Fitting a nanobody to a fish lectin

A surface that mixes charges with greasy rings poses an awkward chemical problem. A binder must cover the nonpolar parts without leaving nearby polar groups cut off from both water and a partner. The site here, on a C-type lectin domain-containing protein from perciform fish, was such a patchwork, spread over helices, loops and a strand. All structures and outcomes below came from a prediction model rather than measurement, so real binding may differ.

The target: MKGLYHNQTLKTNQLENEKDHLKAANNNLTRERDELQKLVNETTCCPNRWTQFGNSCYFISSVKENWSVSNTLCQSYDAQLVIISSKEEQEFITSFKRRTWIGLTDGEREGVWKWVDGTAPNETYWRSSQPDNMLNEDCVESSTVYNMGNWNDFRCNANVYFTCEKVLT

The starting nanobody: QVQLQESGGGLVQPGGSLRLSCAASGTGANFDLSGWYRQAPGKERELVASIGLFGRTKYAESVEGRFTISRDNVKNTLYLQMNSLKPEDTAMYYCRDFLSGSWGQGTQVTVSS

The predicted pose of the binder on its target:
């Protein structure tokens, strides 16, 4: 009886060691897959749940956040809040039919609008009225209305959906 | 629906360490874009750390260098390793899955001498 019980204990220990090895191997494979997926994403195609338009991948959030957190979350995806540089891109972003933060702010210097990449806007799509409002509205959202003049300056601490853009190389 | 459960909070002395865990369950549960928030009494909830699909991390300035976010895709668990804890780190800590928008129930961290 002791010999049989000892053999079962040895087999149990062997199985636990194999289980631990397989768990470690699985974690390593997951890390390698994540690294390979990052390389593919940087060179050729959009990740799952992102939409390609032109030479960029876009992610429209399913959650609302303030502007600063939205940009931070985009950066966690190796992306940034969307930069709109053409009419076609503006139409594409508007087609999501969702109020969304875009990567335009004058938070560094009031009245001087800059994209998150530091460049000045060229073509703009402001709503026809830009009120001289009571609050310092340093951040820009694109509205749900399907038209080309739908940008609105808005308070940066409001929670709005956000759109990330990653430019393909 | 994704469900999130935090654990690992507790009372710790200044300079100590804690490791928070967040287990995810339910259809579509994963931590492809996720983070940890905290809320101290009388303050708004603030993002402390986030991690994206490819493992890129971002941290609040107040915790950078002391906290580390990570995940284990096999266990479907998000972690926050908190080192060099200070009394100002005292808060309820919440994990969040940004794809579903789900929040956990929170785990209390208290740092006091």
């Amino acid at each position: 009886m002791k010999g049989l019980y000892h053999n079962q204990t040895l087999k149990t220990n062997q199985l636990e060691n194999e289980k631990d090895h397989l768990k470690a191997a699985n974690n390593n494979l997951t890390r390698e897959r994540d690294e390979l997926q990052k390389l593919v994403n940087e060179t050729t195609c959009c990740p799952n749940r992102w939409t390609q338009f032109g030479n960029s991948c876009y992610f429209i959030s399913s959650v609302k956040e303030n502007w600063s957190v939205s940009n931070t979350l985009c950066q966690s995806y190796d992306a940034q809040l969307v930069i709109i540089s053409s009419k076609e891109e503006q139409e594409f972003i508007t087609s999501f039919k969702r109020r969304t933060w875009i990567g335009l702010t004058d938070g560094e210097r009031e009245g001087v609008w800059k994209w998150v990449d530091g460049t000045a806007p060229n073509e703009t799509y402001w709503r026809s009225s830009q009120p001289d409002n009571m609050l310092n509205e340093d951040c820009v959202e694109s509205s749900t209305v399907y038209n080309m003049g739908n940008w609105n300056d808005f308070r940066c601490n409001a929670n709005v959906y956000f759109t990330c853009e990653k430019v393909l190389t | 629906q994704v469900q999130l459960q935090e654990s690992g909070g507790g009372l710790v002395q200044p300079g100590g360490s804690l490791r928070l865990s967040c287990a995810a369950s339910g259809t579509g549960a994963n931590f492809d874009l996720s983070g940890w928030y905290r809320q101290a009494p009388g303050k708004e909830r603030e993002l402390v750390a986030s991690i994206g699909l490819f493992g890129r991390t971002k941290y609040a300035e107040s915790v950078e260098g002391r906290f580390t976010i990570s995940r284990d895709n096999v266990k479907n668990t998000l972690y926050l390793q908190m080192n060099s804890l200070k009394p100002e780190d005292t808060a309820m800590y919440y994990c969040r899955d940004f794809l579903s928008g789900s929040w956990g129930q929170g785990t209390q961290v208290t740092v006091s001498s």

Residues are numbered sequentially along each chain, not by an antibody scheme. At the outset, the binder's CDR2 loop lay against the target's helical stretch from T72 to Y77, while CDR3 reached target R49, F59 and S62. A script chose the mutations, applying each set to the template, the best design up to that point. Mutations always refer to the binder.

The first mutant paired G52A in CDR2 with L99F in CDR3. My guess from the model is that they greatly weakened binding. G52 had grazed target S76 and Y77, while L99 had rested on target R49 and F59. Both replacements added bulk, but the model could not place the mutant reliably, so neither could be singled out.

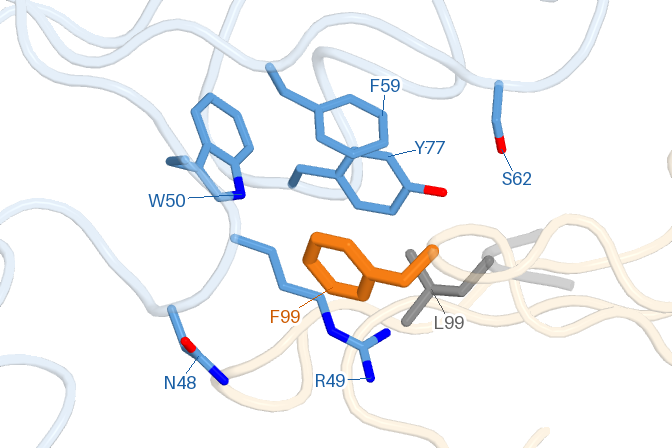
L99F near target R49, F59 and S62, with the old side chain gray, the new one orange and target residues blue. Only one of the repeated predictions is pictured each time, with dashes for its possible hydrogen bonds; the text goes by what most predictions agree on, which may be fewer bonds.

Following K58L, L99F and S100T, the binder was predicted to bind more weakly. In CDR2, L58 still lay against target T72, Q75 and S76 but could not make lysine's hydrogen bond to Q75. F99 kept the leucine's contacts, and T100, like the serine, only brushed target S62. Other contacts came and went, but the lost hydrogen bond was a plausible cost.

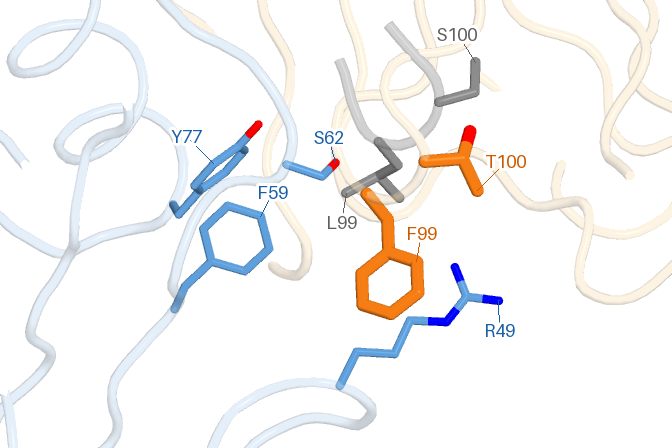
L99F and S100T near target R49, F59 and S62.

Modeling suggested that, upon S100T and G101E, the binder lost much of its affinity. These CDR3 positions had been marginal, with S100 just reaching target S62 and G101 just reaching V63. No dependable complex emerged, and such faint contacts did not explain why.

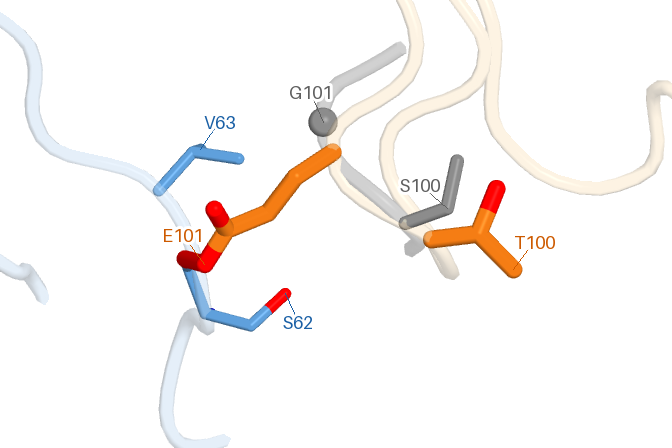
G101E and S100T near target S62 and V63.

The K58L mutant, modeled with the target, was seemingly a weaker binder. Leucine stayed against target T72 and Q75 but lost both the hydrogen bond to Q75 and the contact with S76. In this pose, lysine's polar tip apparently earned its place.

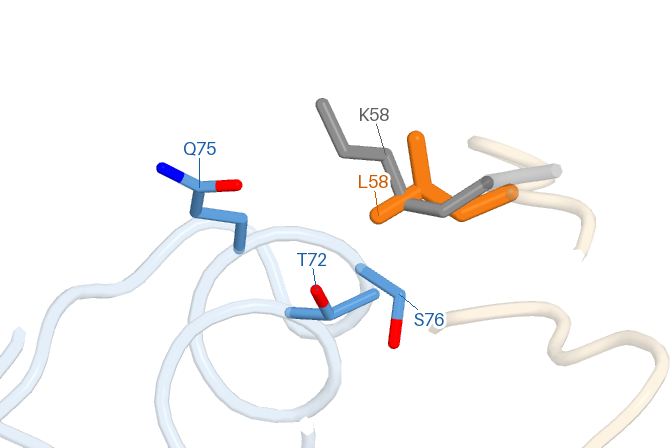
K58L beside target T72, Q75 and S76.

I would expect from the model that G28D, L53I and K58I together weakened binding. Position 28, in CDR1, made no lasting contact before or after. In CDR2, L53 had leaned on target Y77, whereas I53 only skimmed Q37 and W50. I58 preserved lysine's packing without its hydrogen bond to target Q75. Either CDR2 loss could have mattered.

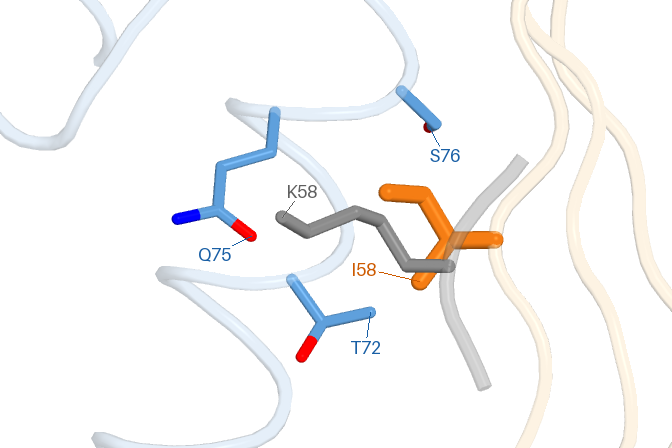
K58I beside target T72, Q75 and S76.

With L33M, G52F and S100H, predicted binding was far weaker. L33, in CDR1, had packed against target Y77, which G52 also skirted, and S100 had sat at the edge of target S62. A phenyl ring in place of glycine may have crowded the helix, but with no trustworthy pose that remained conjecture.

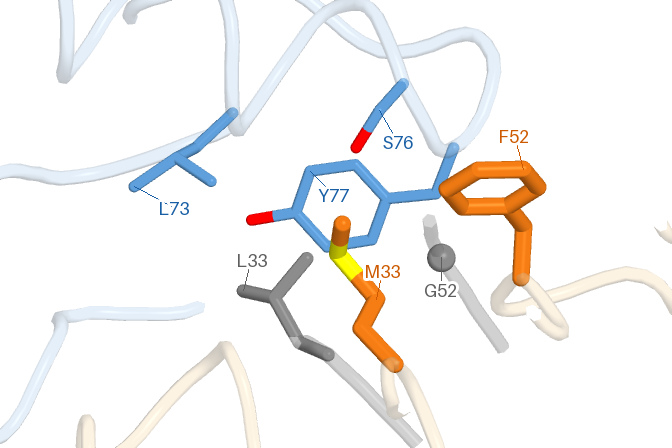
L33M and G52F near target L73, S76 and Y77.

Modeling pointed to a large loss of affinity upon S50Q and R96I. S50, in CDR2, had hydrogen-bonded to target S76, and R96, in CDR3, had formed a salt bridge with target E65. Glutamine is longer than serine, and isoleucine cannot pair with an acid, so either might explain why the complex became uncertain.

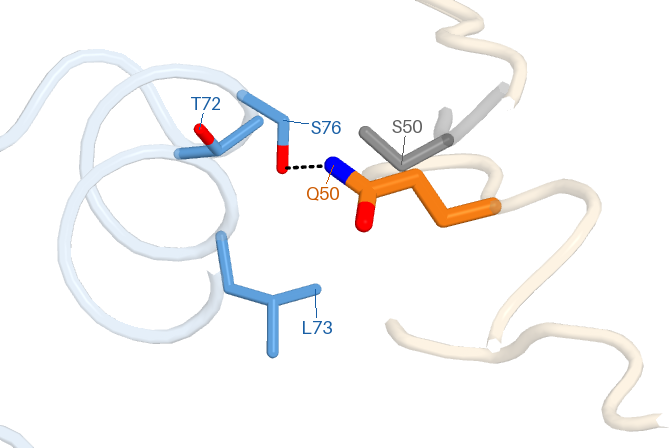
S50Q near target T72, L73 and S76.

The mutant combining K58L, L99F and G101E appeared in the model to be a stronger binder. The nanobody shifted on the target. E101 formed a salt bridge with target R98, and F99 added target W50 to R49 and F59, giving up its backbone hydrogen bond to S62. L58 left target Q75 and S76 to lie on T72 and L73, a greasier setting that suits leucine. Binder N30 gained a hydrogen bond to R49 and binder L33 reached W50 and F59, while binder S50 lost its bond to S76 and binder L53 left Y77.

Each mutation had already appeared in a losing mutant, so the benefit seemed to depend on the combination and its new pose. All three were carried forward in the new template.

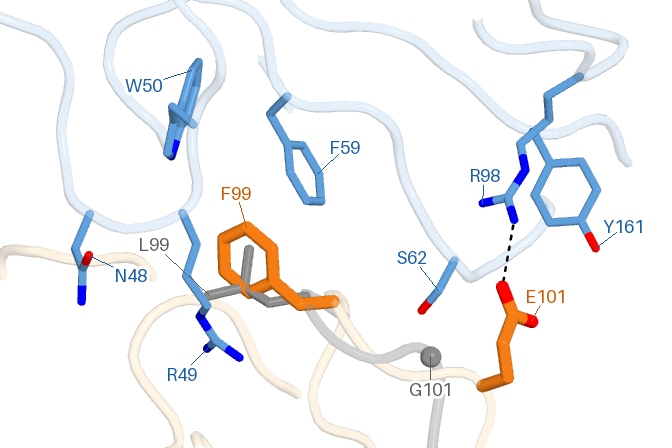
L99F and G101E near target R49, W50, F59 and R98, with the old binder laid onto the new pose.

My reading of the model is that N30D, G52K and F99L sharply weakened binding. They altered the residue hydrogen-bonded to target R49, put a long cation beside target Y77 and removed the ring lying on R49, W50 and F59. With no reliable pose, the blame could not be divided.

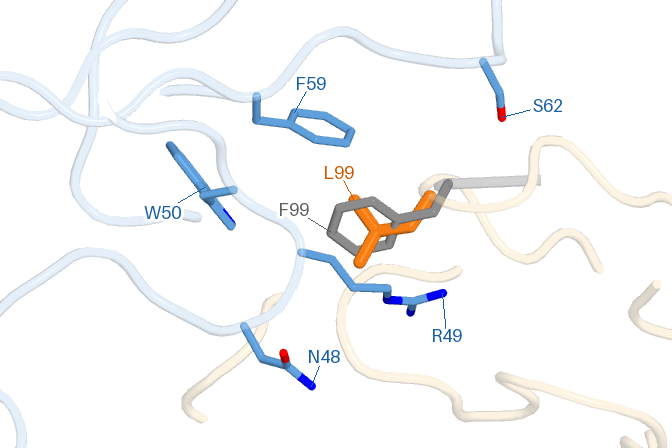
F99L near target R49, W50 and F59, with the mutant laid onto the template's pose.

After D32R, R96Y and S100E, the binder was expected to bind much more weakly. D32, in CDR1, had lacked a steady partner, but R96 by now hydrogen-bonded to both the side chain and backbone of target S62, which the backbone of S100 also engaged. Tyrosine would struggle to copy arginine's bonds, though the model gave no firm complex in which to check.

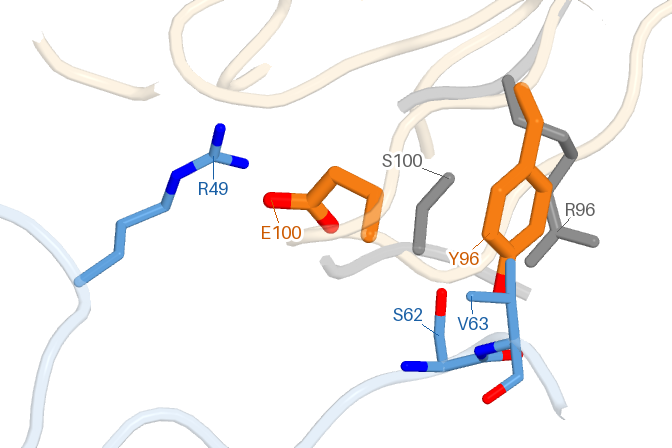
R96Y and S100E near target R49, S62 and V63, with the mutant laid onto the template's pose.

Modeling suggested that F99Y alone cost the binder a great deal of affinity. Yet tyrosine kept the packing on target R49, W50 and F59, and added hydrogen bonds to W50 and the backbone of target N48. The contacts did not account for the result. Perhaps those bonds failed to repay the cost of stripping water from the hydroxyl.

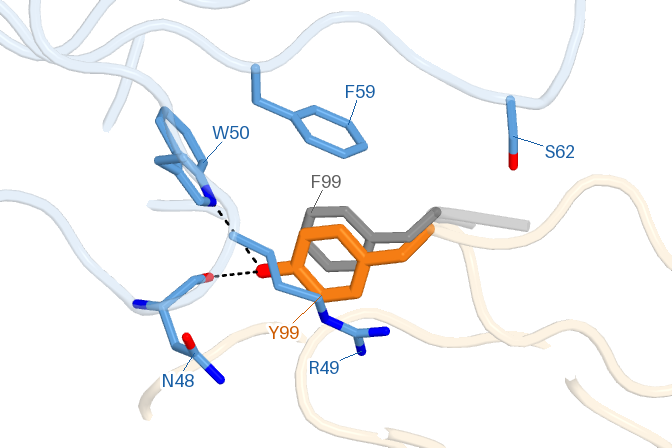
F99Y among target N48, R49, W50 and F59.

The S50L mutant looked, in the model, like a much weaker binder. In the template, S50 only grazed target L73, and with leucine the model found no convincing pose. Since the earlier mutant with glutamine here had also fared badly, I inferred that there was little room for a larger side chain.

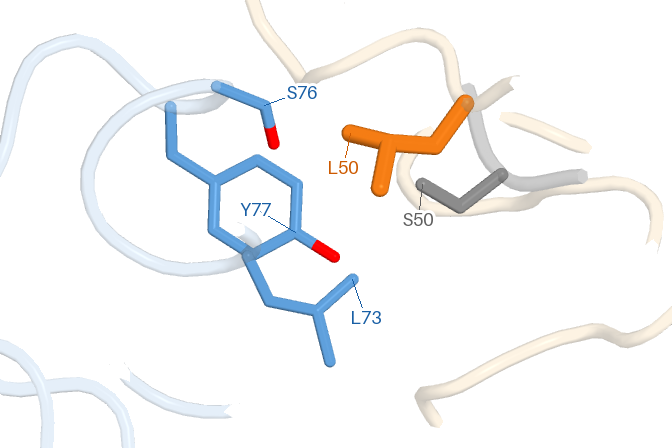
S50L near target L73, S76 and Y77.

My guess, based on the model, is that L53E and S100E strengthened binding. E53 rested on target P47 as leucine had. E100 kept the backbone hydrogen bond to target S62 and added a salt bridge to R49. That charge pair was the likelier cause, although neither mutation was tested alone, and it suggested that S100E had not been the problem in its earlier combination. Both joined the template.

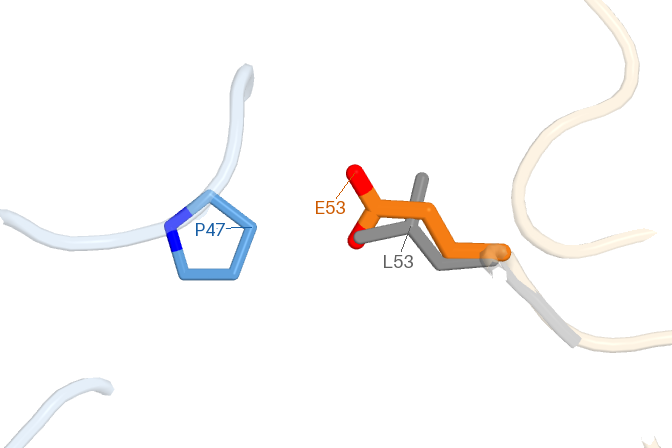
L53E beside target P47.

Following F99W, E100Q and E101L, computed binding was far weaker. These mutations enlarged the ring against target R49, W50 and F59 and removed the charges paired with target R49 and R98. No credible pose remained, which fit the idea that this stretch of CDR3 anchored the binder without showing which change hurt most.

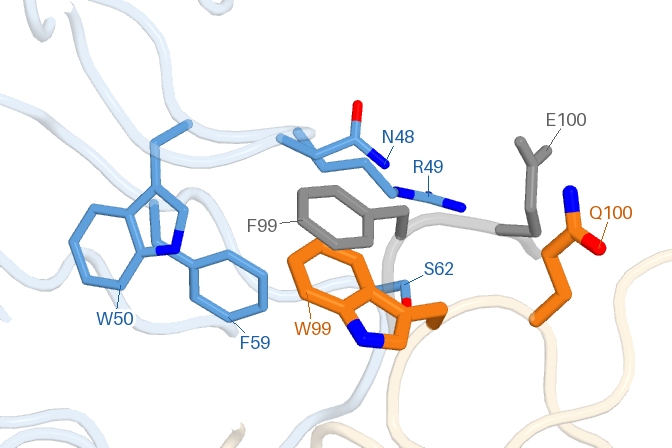
F99W and E100Q near target R49, W50, F59 and S62.

Upon A29Q and N30E in CDR1, the modeled binder lost affinity. Position 29 had no regular partner either way. E30 packed against and hydrogen-bonded to target N48, holding R49 through a backbone bond but forming no salt bridge. Binder D32 and E53 picked up target Y77, while binder L33 came away from W50, F59 and Y77. Losing that nonpolar packing probably outweighed the gains.

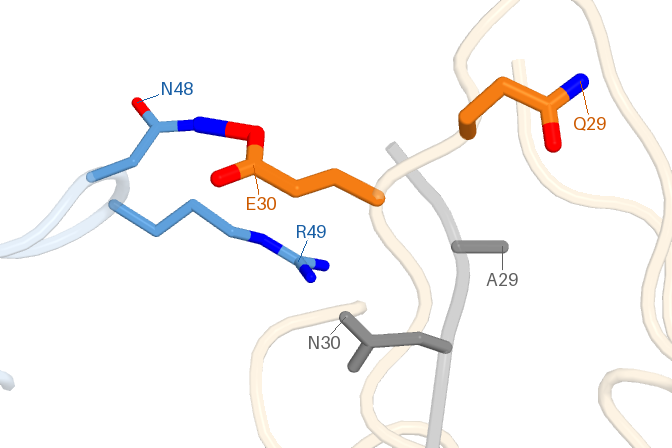
N30E and A29Q near target N48 and R49, with the old binder laid onto the new pose.

The mutant carrying R56K and F99M was, by prediction, a much weaker binder. K56, in CDR2, lay on target S76 as arginine had. M99 still touched target R49 and F59 but missed W50, like the original leucine. A flexible chain may have been a poor substitute for a flat ring, though R56K could also have contributed.

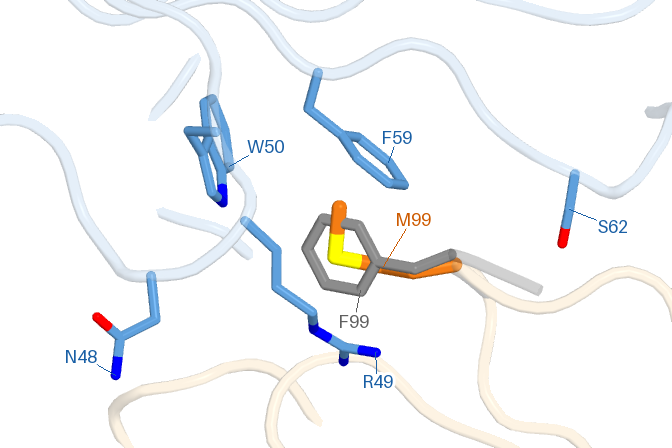
F99M near target R49, W50 and F59.

I would judge from the model that G52A strengthened binding. Where glycine had barely reached target S76 and Y77, alanine's methyl group settled against Y77. Binder F54 gained contacts with target R33 and V40, and binder L58 with S76, while binder F98 left L73 and Y77. The methyl seemingly filled a small gap. This mutation had been part of the unsuccessful first mutant, but on this template it was kept.

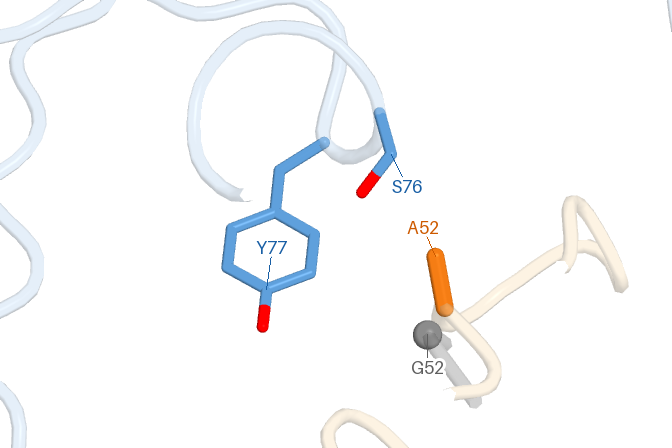
G52A beside target S76 and Y77.

That mutant was the best overall. It carried G52A, L53E, K58L, L99F, S100E and G101E, and was predicted to bind far better than the starting nanobody, with a confidently modeled interface.

The final design: QVQLQESGGGLVQPGGSLRLSCAASGTGANFDLSGWYRQAPGKERELVASIAEFGRTLYAESVEGRFTISRDNVKNTLYLQMNSLKPEDTAMYYCRDFFEESWGQGTQVTVSS

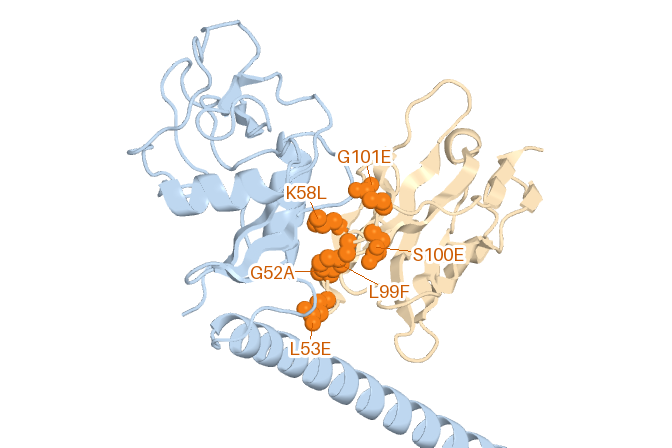
The whole final complex, with the target pale blue, the binder pale orange and side chains that differ from the start as orange spheres.

For this target, the predictions favored a nonpolar center flanked by matched charges. The center was binder F99 on target R49, W50 and F59, alongside binder L33 on W50, F59 and Y77. Acids at binder positions 97 and 100 paired with target R49, and another at 101 with target R98. Binder R96 and the CDR3 backbone hydrogen-bonded to target S62, while binder N30 held R49 and the framework's Y37 held target E65. Along the helices, the model favored a small alanine at binder position 52 against target Y77, and the final pose placed binder F54 on R33, Q37 and V40 and paired binder R56 with target D78. Leucine suited binder position 58 only in the shifted pose, where it reached target L73.

The predictions most clearly disfavored tyrosine at binder position 99 and leucine at 50. Less certainly, because other mutations came along, they argued against other replacements for F99, large residues at 52, replacing R96 or N30, and neutralizing the CDR3 glutamates. Above all, they favored side chains chosen for the pose at hand, since extra hydrogen bonds did not guarantee a gain and the same mutation could fare differently in different company.